# An antibody Fv against an AsnC/Lrp ligand binding domain protein

The target is the transcription regulator AsnC/Lrp ligand binding domain-containing protein from the TACK group: MILVSACVLIRTSHGKFKEAVERIQQIKGVARVFPVLGRYDAVADVECPSISELGSTVVRISRLAGVVFTETLVEVQKQE

The starting Fv, numbered sequentially along its heavy (H:) and light (L:) chains, is: VH: QVQLVQSGAEVKKPGASVKVSCKGSGYDFSNRPIHWVRQAPGQRLEWIGEISPLFGTARYNQKFKGRVTLTVDISASTAYMELSSLRSEDTAVYYCARLSRYIRGTFIWGQGTLVTVSS VL: DVVMTQSPLSLPVTPGEPASISCRSSQSLDDDDGDNDLNWYLQKPGQSPQLLIYGISNRASGVPDRFSGSGSGTDFTLKISRVEAEDVGVYYCMQYQDYRMTFGQGTKVEIK

Computed backbone of the complex, before any changes:
Amino acid sequence: MILVSACVLIRTSHGKFKEAVERIQQIKGVARVFPVLGRYDAVADVECPSISELGSTVVRISRLAGVVFTETLVEVQKQE
Amino acid sequence: QVQLVQSGAEVKKPGASVKVSCKGSGYDFSNRPIHWVRQAPGQRLEWIGEISPLFGTARYNQKFKGRVTLTVDISASTAYMELSSLRSEDTAVYYCARLSRYIRGTFIWGQGTLVTVSS
Amino acid sequence: DVVMTQSPLSLPVTPGEPASISCRSSQSLDDDDGDNDLNWYLQKPGQSPQLLIYGISNRASGVPDRFSGSGSGTDFTLKISRVEAEDVGVYYCMQYQDYRMTFGQGTKVEIK
């Protein structure tokens, strides 16, 4: 089975950053989550056994209190 | 591979403090909160609190608030639980635990640390 | 806070007979995806708790198929189809839905 890998970019609401990141650390499929500077507040590395499970993980992240916006960048599988 | 190794058993008198350590290995220590749980003889397992090494943010069971302090030393990959104003009722095995990445809602447990509080 | 209530608290069984342990939560443990953080542990005499069942009904690695879990919402059950001598110990349900580990009182299973 090949794992599906993605990077989820996360913007949090004011005053909710630490709480949101701490909750994301505990979501199935999230390998790590770390703060960033810029347009987004955190990045989560996600590894799942299927695209369906990746979708579930992203939805769970997006529903957390304090998460305002997410953008998911799915790793392009290597050819050849 | 992932392991949590705790400090050894302790004997304390009432009114003293105890500090139990929990060293994590086999993973990036900042990636997961450490939970602390205890079990007094003949009693249910009881959640004490959690600490996130990433921010040093701790949350406590209200029963222990004011007596327990959770801290981390990221460079040593070690979490600490300090319980003050010990009473005989605090005699218990204290466990640290970390959420498993791969199985929802399950934990990897330390081996436990017996703390005995007696006069 | 979520409260977990087990029954019975003491369960003497005859070897080879079935056993059933009930666990009730003070609030629903279902989430929007139908996932549930209800787990079962066995603590054998003199040992640390060992995971038996996770996510209501999934057996942990190495757990015999005589153990099964079921339930939803607030009501959950652990069943042992045929109790063996090695099954003696205290069984705990545990929930983690609110990011706090909350355990039931335990059910002591012993051979009569």
């Amino acid at each position: 089975m090949i794992l599906v890998s993605a990077c989820v970019l996360i913007r949090t609401s004011h005053g909710k950053f630490k709480e949101a990141v701490e909750r994301i650390q505990q979501i199935k499929g999230v390998a790590r989550v770390f703060p960033v500077l810029g347009r987004y507040d955190a990045v989560a590395d996600v590894e799942c056994p299927s695209i369906s499970e990746l979708g579930s993980t992203v939805v769970r992240i997006s529903r957390l209190a304090g998460v305002v916006f997410t953008e998911t960048l799915v790793e392009v599988q290597k050819q050849e | 591979q992932v392991q949590l190794v705790q400090s050894g058993a302790e004997v304390k008198k009432p009114g003293a403090s105890v500090k139990v350590s929990c060293k994590g290995s086999g993973y990036d220590f900042s990636n997961r909160p450490i939970h602390w749980v205890r079990q007094a003889p003949g009693q249910r397992l009881e959640w004490i609190g959690e600490i996130s090494p990433l921010f040093g943010t701790a949350r406590y069971n209200q029963k222990f608030k004011g007596r327990v302090t959770l801290t981390v030393d990221i460079s040593a990959s070690t979490a600490y639980m300090e319980l003050s104003s010990l009473r005989s009722e605090d005699t218990a095995v204290y466990y640290c635990a970390r959420l498993s990445r791969y199985i929802r809602g399950t934990f990897i447990w330390g081996q436990g640390t017996l703390v005995t509080v007696s006069s | 806070d979520v409260v977990m209530t087990q029954s019975p608290l003491s369960l003497p069984v005859t070897p080879g007979e079935p056993a059933s342990i009930s666990c009730r939560s003070s609030q629903s443990l279902d989430d929007d995806d139908g996932d549930n953080d209800l787990n079962w542990y066995l603590q054998k005499p003199g040992q640390s708790p060992q995971l038996l069942i996770y996510g209501i009904s999934n057996r942990a690695s190495g757990v015999p198929d005589r153990f099964s879990g079921s339930g939803s919402g607030t009501d959950f059950t652990l069943k042992i189809s045929r109790v063996e001598a090695e099954d003696v110990g205290v069984y705990y349900c545990m929930q983690y839905q609110d990011y706090r580990m909350t355990f039931g009182q335990g059910t002591k299973v012993e051979i009569k």

Every structure and effect on binding here is a prediction, presumably a reasonable guess, and none has been measured.

## Trial 1: H:Arg101Gly and L:Asp33Phe

The predicted effect of glycine in place of H:Arg101 and phenylalanine in place of L:Asp33 is favorable. L:Asp33 forms salt bridges with the target's Arg60 and Arg63, whereas the new ring lies against Ser56, Val59 and Arg60, suggesting that this charged helix also offers a useful nonpolar surface. The glycine gives up a contact with target Ala31. Either replacement could account for the gain, and both enter the running best.

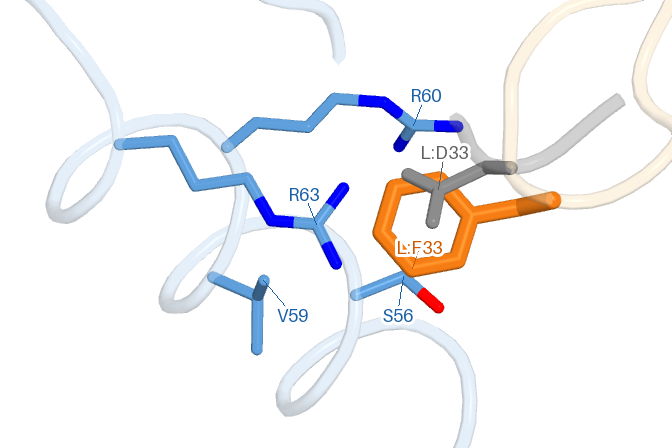
Phenylalanine (orange) in place of L:Asp33 (gray), with target Ser56, Val59, Arg60 and Arg63 in blue. Only one of the repeated predictions is pictured each time, with dashes for its possible hydrogen bonds; the description keeps to bonds found in a majority of the models.

## Trial 2: H:Pro33Ile and L:Asp32Asn

If you put isoleucine in place of H:Pro33 and asparagine in place of L:Asp32, predicted binding goes down. The proline rests on target Gln25 and Gln26; isoleucine meets Glu22 and Gln26 instead, and nearby H:Asn31 loses its backbone hydrogen bond to Gln25. The neutral asparagine also forfeits a salt bridge with target Arg63. Both losses plausibly matter, and neither replacement is kept.

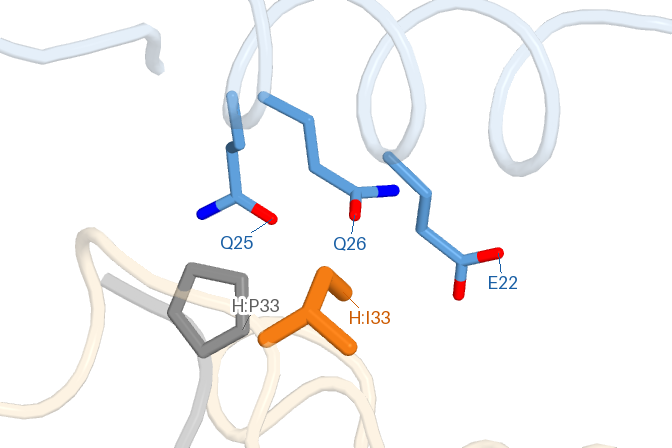
Isoleucine in place of H:Pro33, with target Glu22, Gln25 and Gln26.

## Trial 3: H:Gly105Gln

With glutamine in place of H:Gly105, modelled binding moves upward from the running best. Glycine makes no lasting contact, but glutamine reaches far enough to hydrogen-bond to the backbone of target Gln26 and lie along Lys28.

Elsewhere, H:Asn31 and H:Tyr102 gain hydrogen bonds to the target backbone at Ala31 and Gly29, and H:Glu50 pairs with Arg23, although H:Thr57 loses its packing against Glu22. The glutamine may therefore help seat the surrounding loops as well. It is carried forward.

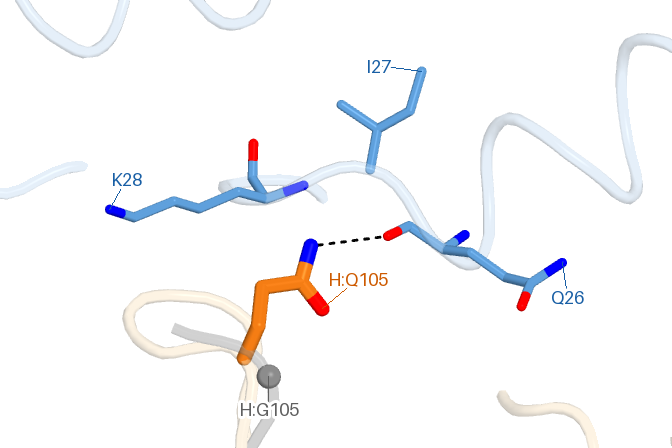
Glutamine in place of H:Gly105, with target Gln26, Ile27 and Lys28.

## Trial 4: H:Leu54Ser and L:Asp32Asn

Should serine be adopted in place of H:Leu54 and asparagine in place of L:Asp32, the target is expected to be held far more weakly. In the running best, the leucine covers target Gln25 and the aspartate pairs with Arg63. The variant cannot be placed reliably on the target, so there are no new contacts to interpret. Losing both nonpolar bulk and a charge is a plausible cause, and the pair is dropped.

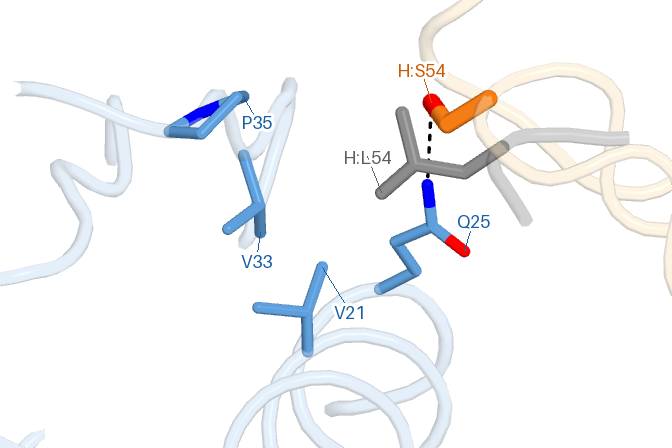
Serine in place of H:Leu54, with target Val21, Gln25, Val33 and Pro35.

## Trial 5: H:Ile103Phe and L:Tyr96Phe

With phenylalanine in place of both H:Ile103 and L:Tyr96, engagement with the target is predicted to intensify. H:Phe103 keeps the isoleucine's contacts with target Leu3 and Pro49 and adds Met1, while H:Pro33 settles against Gln25. L:Phe96, lacking the hydroxyl, loses a hydrogen bond to target Gln26. Broader packing may outweigh that loss, though the two effects cannot be separated. Both replacements stay.

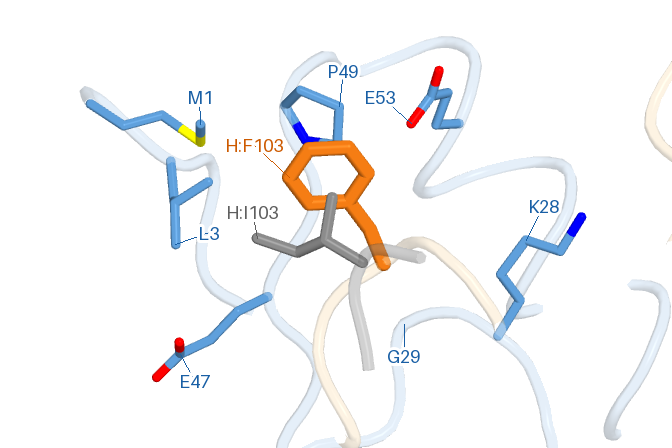
Phenylalanine in place of H:Ile103, with target residues including Met1, Leu3 and Pro49.

## Trial 6: H:Pro33Gln and H:Tyr102Thr

Carrying glutamine in place of H:Pro33 and threonine in place of H:Tyr102, the binder is essentially unchanged in computed binding. Glutamine preserves the packing on target Gln25 and Gln26 and adds hydrogen bonds to Gln25 and the Glu22 backbone. Threonine leaves target Leu3 and only grazes Gly29. H:Phe103 picks up Lys28 and Gly29, but H:Phe55 loses its backbone hydrogen bond to Glu22. Gains and losses seem to cancel, and the running best stands.

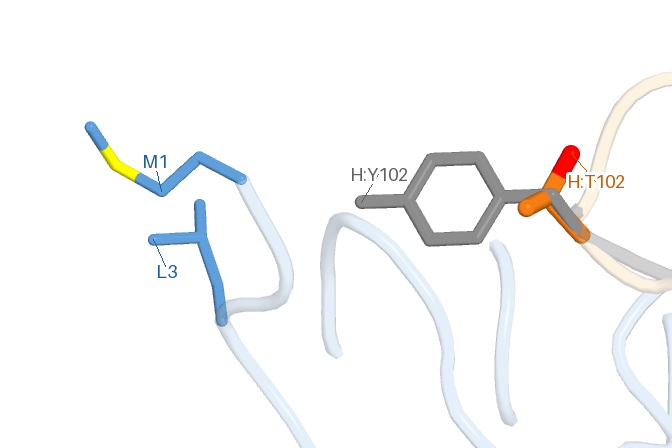
Threonine in place of H:Tyr102, with target Met1 and Leu3.

## Trial 7: H:Asn31Asp, H:Arg32Lys, H:Tyr102Thr and L:Asp32Glu

This trial puts aspartate in place of H:Asn31, lysine in place of H:Arg32, threonine in place of H:Tyr102 and glutamate in place of L:Asp32. The predicted effect on binding is favorable.

H:Asp31 trades a hydrogen bond to the target's Ala31 backbone for a salt bridge with target Arg32. H:Lys32 bonds to the target backbone at Gln25 and Val30, where arginine uses Val30 and Ala31. H:Thr102 gives up Leu3 and pairs backbone to backbone with Gly29, while H:Phe103 spreads onto Lys28, Cys48 and Glu53. L:Glu32 retains the bridge to Arg63. Better charge matching and a snugger loop may both help, but no single replacement can take the credit. All four join the running best.

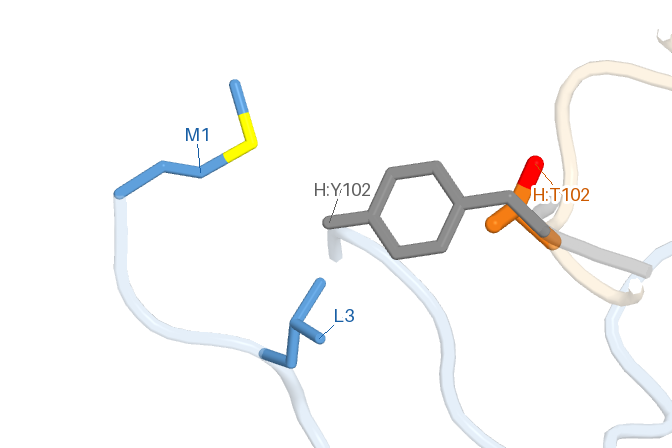
Threonine in place of H:Tyr102, shown beside target Met1 and Leu3.

## Trial 8: H:Lys32Arg and H:Leu54Trp

If you put arginine back in place of H:Lys32 and tryptophan in place of H:Leu54, modelled binding goes down. Arginine keeps the bond to the target's Val30 backbone but not the one to Gln25. Tryptophan also leaves Gln25, lying on target Phe34 and Pro35 and bonding to the Val33 backbone. These new contacts apparently fail to repay the looser hold on Gln25, and neither replacement is kept.

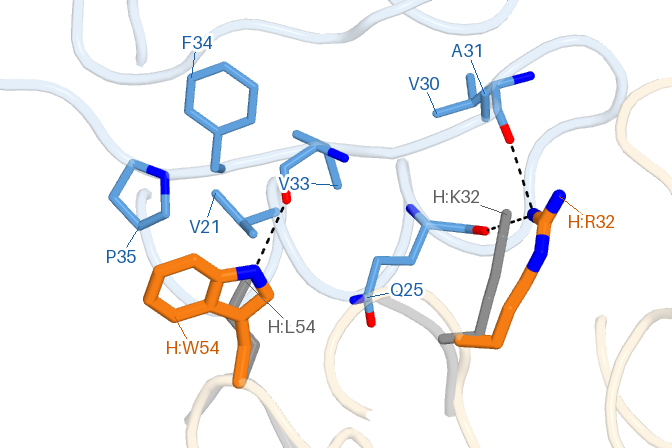
Tryptophan in place of H:Leu54 and arginine in place of H:Lys32, with target residues including Gln25, Val30, Val33, Phe34 and Pro35.

## Trial 9: H:Gln105Gly and L:Phe33Asp

With glycine in place of H:Gln105 and aspartate in place of L:Phe33, predicted binding moves downward. Both restore starting residues. Glycine loses the bond to the target's Gln26 backbone and most of the contact with Lys28. Aspartate touches target Ser56 without recovering its original salt bridges, and H:Asp31 loses its bridge to target Arg32. The result agrees with the glutamine's benefit in trial 3, and the running best is retained.

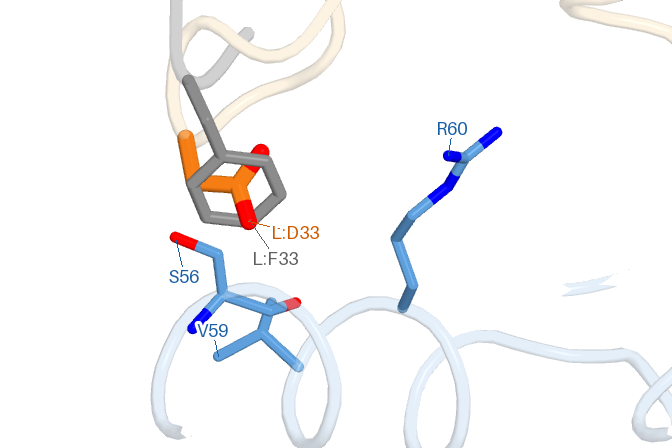
Aspartate in place of L:Phe33, with target Ser56, Val59 and Arg60.

## Trial 10: H:His35Thr and H:Thr57Lys

Should threonine be adopted in place of H:His35 and lysine in place of H:Thr57, the predicted hold on the target becomes much weaker. The original residues hydrogen-bond to target Gln26 and Glu22, respectively. The shorter H:Thr35 finds no stable partner, and H:Lys57 only brushes Glu19 and Glu22 despite its complementary charge. H:Lys32 and H:Leu54 also lose contacts with Gln25, and H:Phe55 its bond to Glu22, suggesting a disturbance along the whole helix. The pair is discarded.

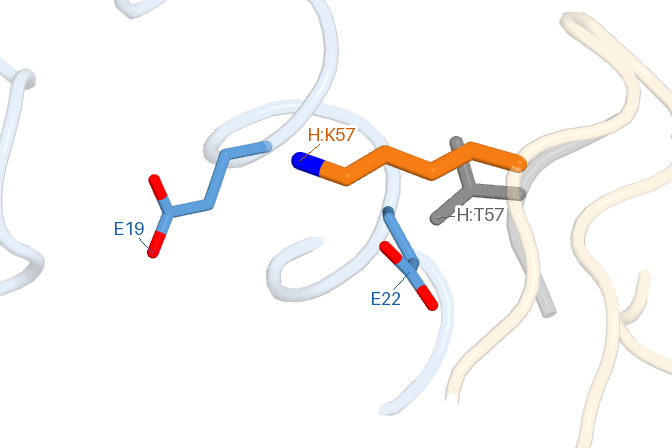
Lysine in place of H:Thr57, with target Glu19 and Glu22.

## Trial 11: H:Phe55Leu and L:Phe96Leu

With leucine in place of both H:Phe55 and L:Phe96, engagement is expected to fade. H:Leu55 still meets target Phe17, Lys18 and Val21 but loses the packing and backbone hydrogen bond with Glu22. That glutamate also loses its bond from H:Thr57 and sits near the like-charged H:Glu50, though it gains a bridge with H:Arg59. L:Leu96 sheds only a marginal contact with Gln26, so the changes around Glu22 look the likelier cause. Neither leucine is kept.

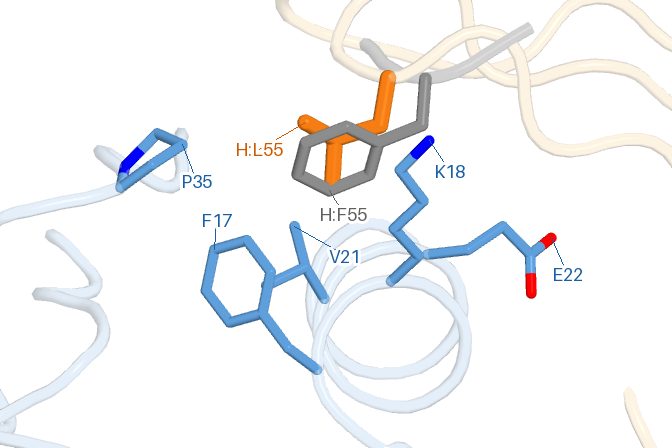
Leucine in place of H:Phe55, with target Phe17, Lys18, Val21, Glu22 and Pro35.

## Trial 12: H:Lys32Val

Carrying valine in place of H:Lys32, the binder is impaired in predicted binding relative to the running best. Valine's short side chain has no donor, so the hydrogen bonds to the target backbone at Gln25 and Val30 disappear. H:Asp31 also stops packing against target Arg32. Since the replacement comes alone, it argues fairly directly for a long hydrogen-bond donor here, and lysine stays.

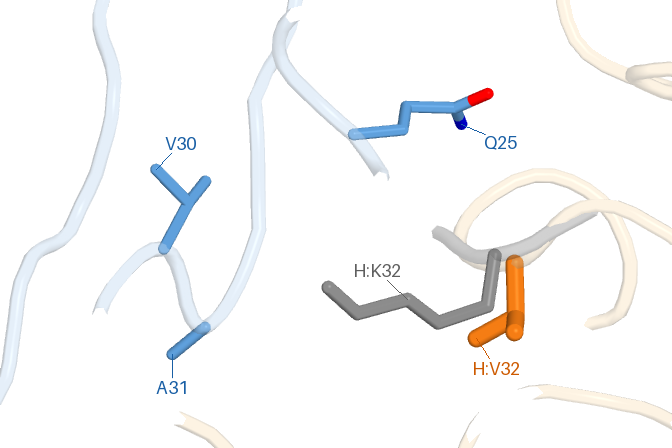
Valine in place of H:Lys32, with target Gln25, Val30 and Ala31.

## Trial 13: H:His35Asp and H:Phe55Leu

The computed effect of aspartate in place of H:His35 and leucine in place of H:Phe55 is detrimental. Aspartate fails to reproduce the histidine's hydrogen bond to target Gln26. Leucine this time keeps its packing on Glu22 but loses Phe17 and, again, the backbone hydrogen bond, as though it cannot span the patch that the ring covers. L:Tyr99 also comes away from target Arg23. The running best stands.

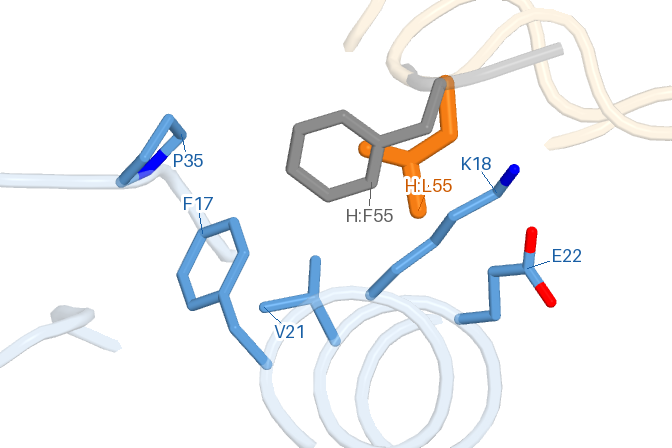
Leucine in place of H:Phe55, shown beside target Phe17, Lys18, Val21, Glu22 and Pro35.

## Trial 14: H:Ser52Asp and L:Tyr99Ala

If you put aspartate in place of H:Ser52 and alanine in place of L:Tyr99, predicted binding drops. Aspartate loses the serine's hydrogen bond to target Gln25 and sets a negative charge beside Glu22. Alanine removes the ring that lies over target Arg23 and Gln26, and both H:Pro33 and H:Leu54 slip off Gln25. Repulsion and lost packing could each contribute, and the pair is set aside.

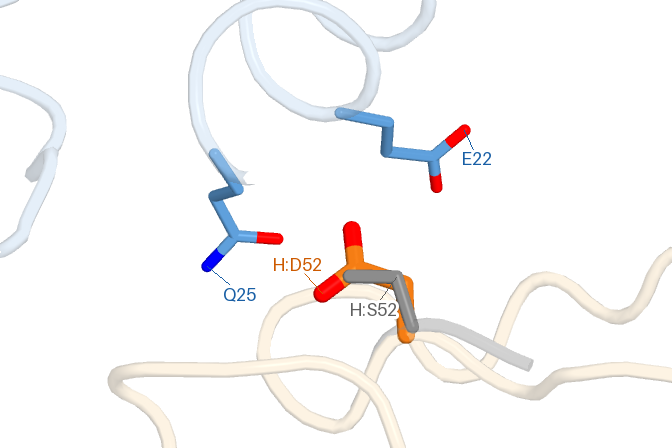
Aspartate in place of H:Ser52, with target Glu22 and Gln25.

## Trial 15: H:Leu99Asn and L:Asp35Lys

With asparagine in place of H:Leu99 and lysine in place of L:Asp35, modelled binding moves downward. Leucine rests against target Gln26, which asparagine scarcely reaches. L:Asp35 bridges target Lys28 and Arg60, and reversing its charge removes both pairings. A lysine probably suits this basic patch poorly, though its share of the loss is not isolated. Neither replacement is carried forward.

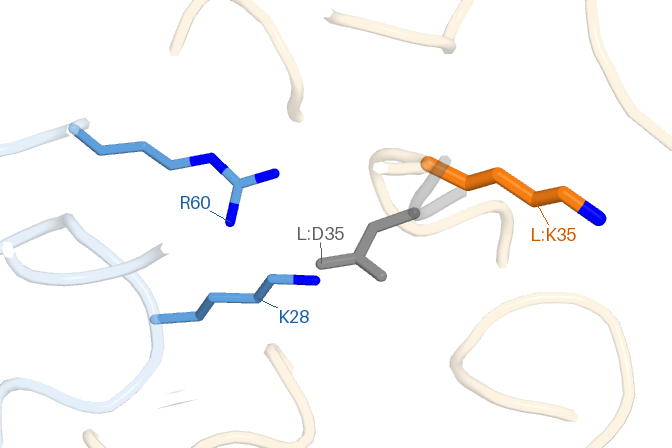
Lysine in place of L:Asp35, with target Lys28 and Arg60.

## Trial 16: H:Pro33Phe and L:Phe33Asp

Should phenylalanine be adopted in place of H:Pro33 and aspartate in place of L:Phe33, the target is predicted to be held far more weakly. H:Phe33 adds target Glu22 to the proline's contacts, yet H:Lys32, H:Phe55 and H:Gln105 lose hydrogen bonds to Gln25, Glu22 and Gln26, respectively. The ring may be wedging the loops off the helix. L:Asp33 regains a bridge to target Arg60 but gives up the aromatic packing. Neither replacement is kept.

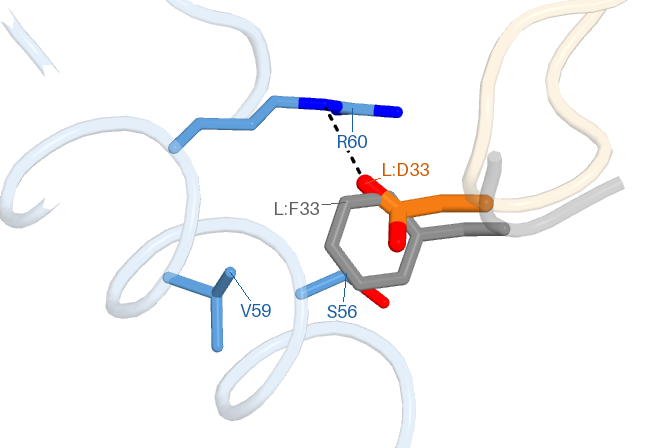
Aspartate in place of L:Phe33, shown beside target Ser56, Val59 and Arg60.

## The overall best design

The best design combines the replacements from trials 1, 3, 5 and 7, and is predicted, with a confidently modelled interface, to bind far better than the start: VH: QVQLVQSGAEVKKPGASVKVSCKGSGYDFSDKPIHWVRQAPGQRLEWIGEISPLFGTARYNQKFKGRVTLTVDISASTAYMELSSLRSEDTAVYYCARLSGTFRQTFIWGQGTLVTVSS VL: DVVMTQSPLSLPVTPGEPASISCRSSQSLDDEFGDNDLNWYLQKPGQSPQLLIYGISNRASGVPDRFSGSGSGTDFTLKISRVEAEDVGVYYCMQFQDYRMTFGQGTKVEIK

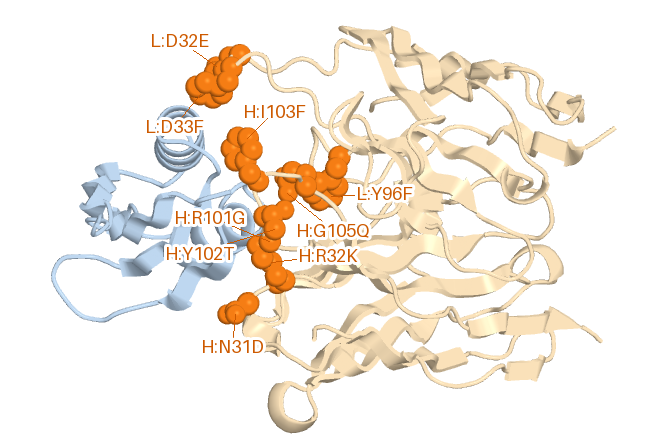
The final complex, with the target pale blue, the binder pale orange and side chains that differ from the start as orange spheres.

## What this target wants from a binder

The predictions favor a close, hydrogen-bonded fit around the target's Glu22, Gln25 and Gln26. The clearest evidence, from single replacements, supports long donors that reach the target backbone, namely H:Lys32 and H:Gln105. Combined replacements suggest keeping the polar H:His35, H:Ser52 and H:Thr57, with H:Pro33, H:Leu54, H:Leu99 and L:Tyr99 packed around them.

Around that center, the favored designs set aromatic rings on three target patches: H:Phe55 by Phe17 and Val21, H:Phe103 by Pro49, and L:Phe33 by Val59. Acidic side chains meet the target's basic ones, with H:Asp31 at Arg32, L:Glu32 at Arg63, and L:Asp35 at Lys28 and Arg60.

The predictions disfavor variants that neutralize or reverse those light-chain acids, put an acid beside target Glu22, shrink H:Phe55, or bring bulky hydrophobic groups in place of H:Pro33. Extra contacts tend not to pay when they cost the existing hydrogen bonds to target Gln25 and Gln26.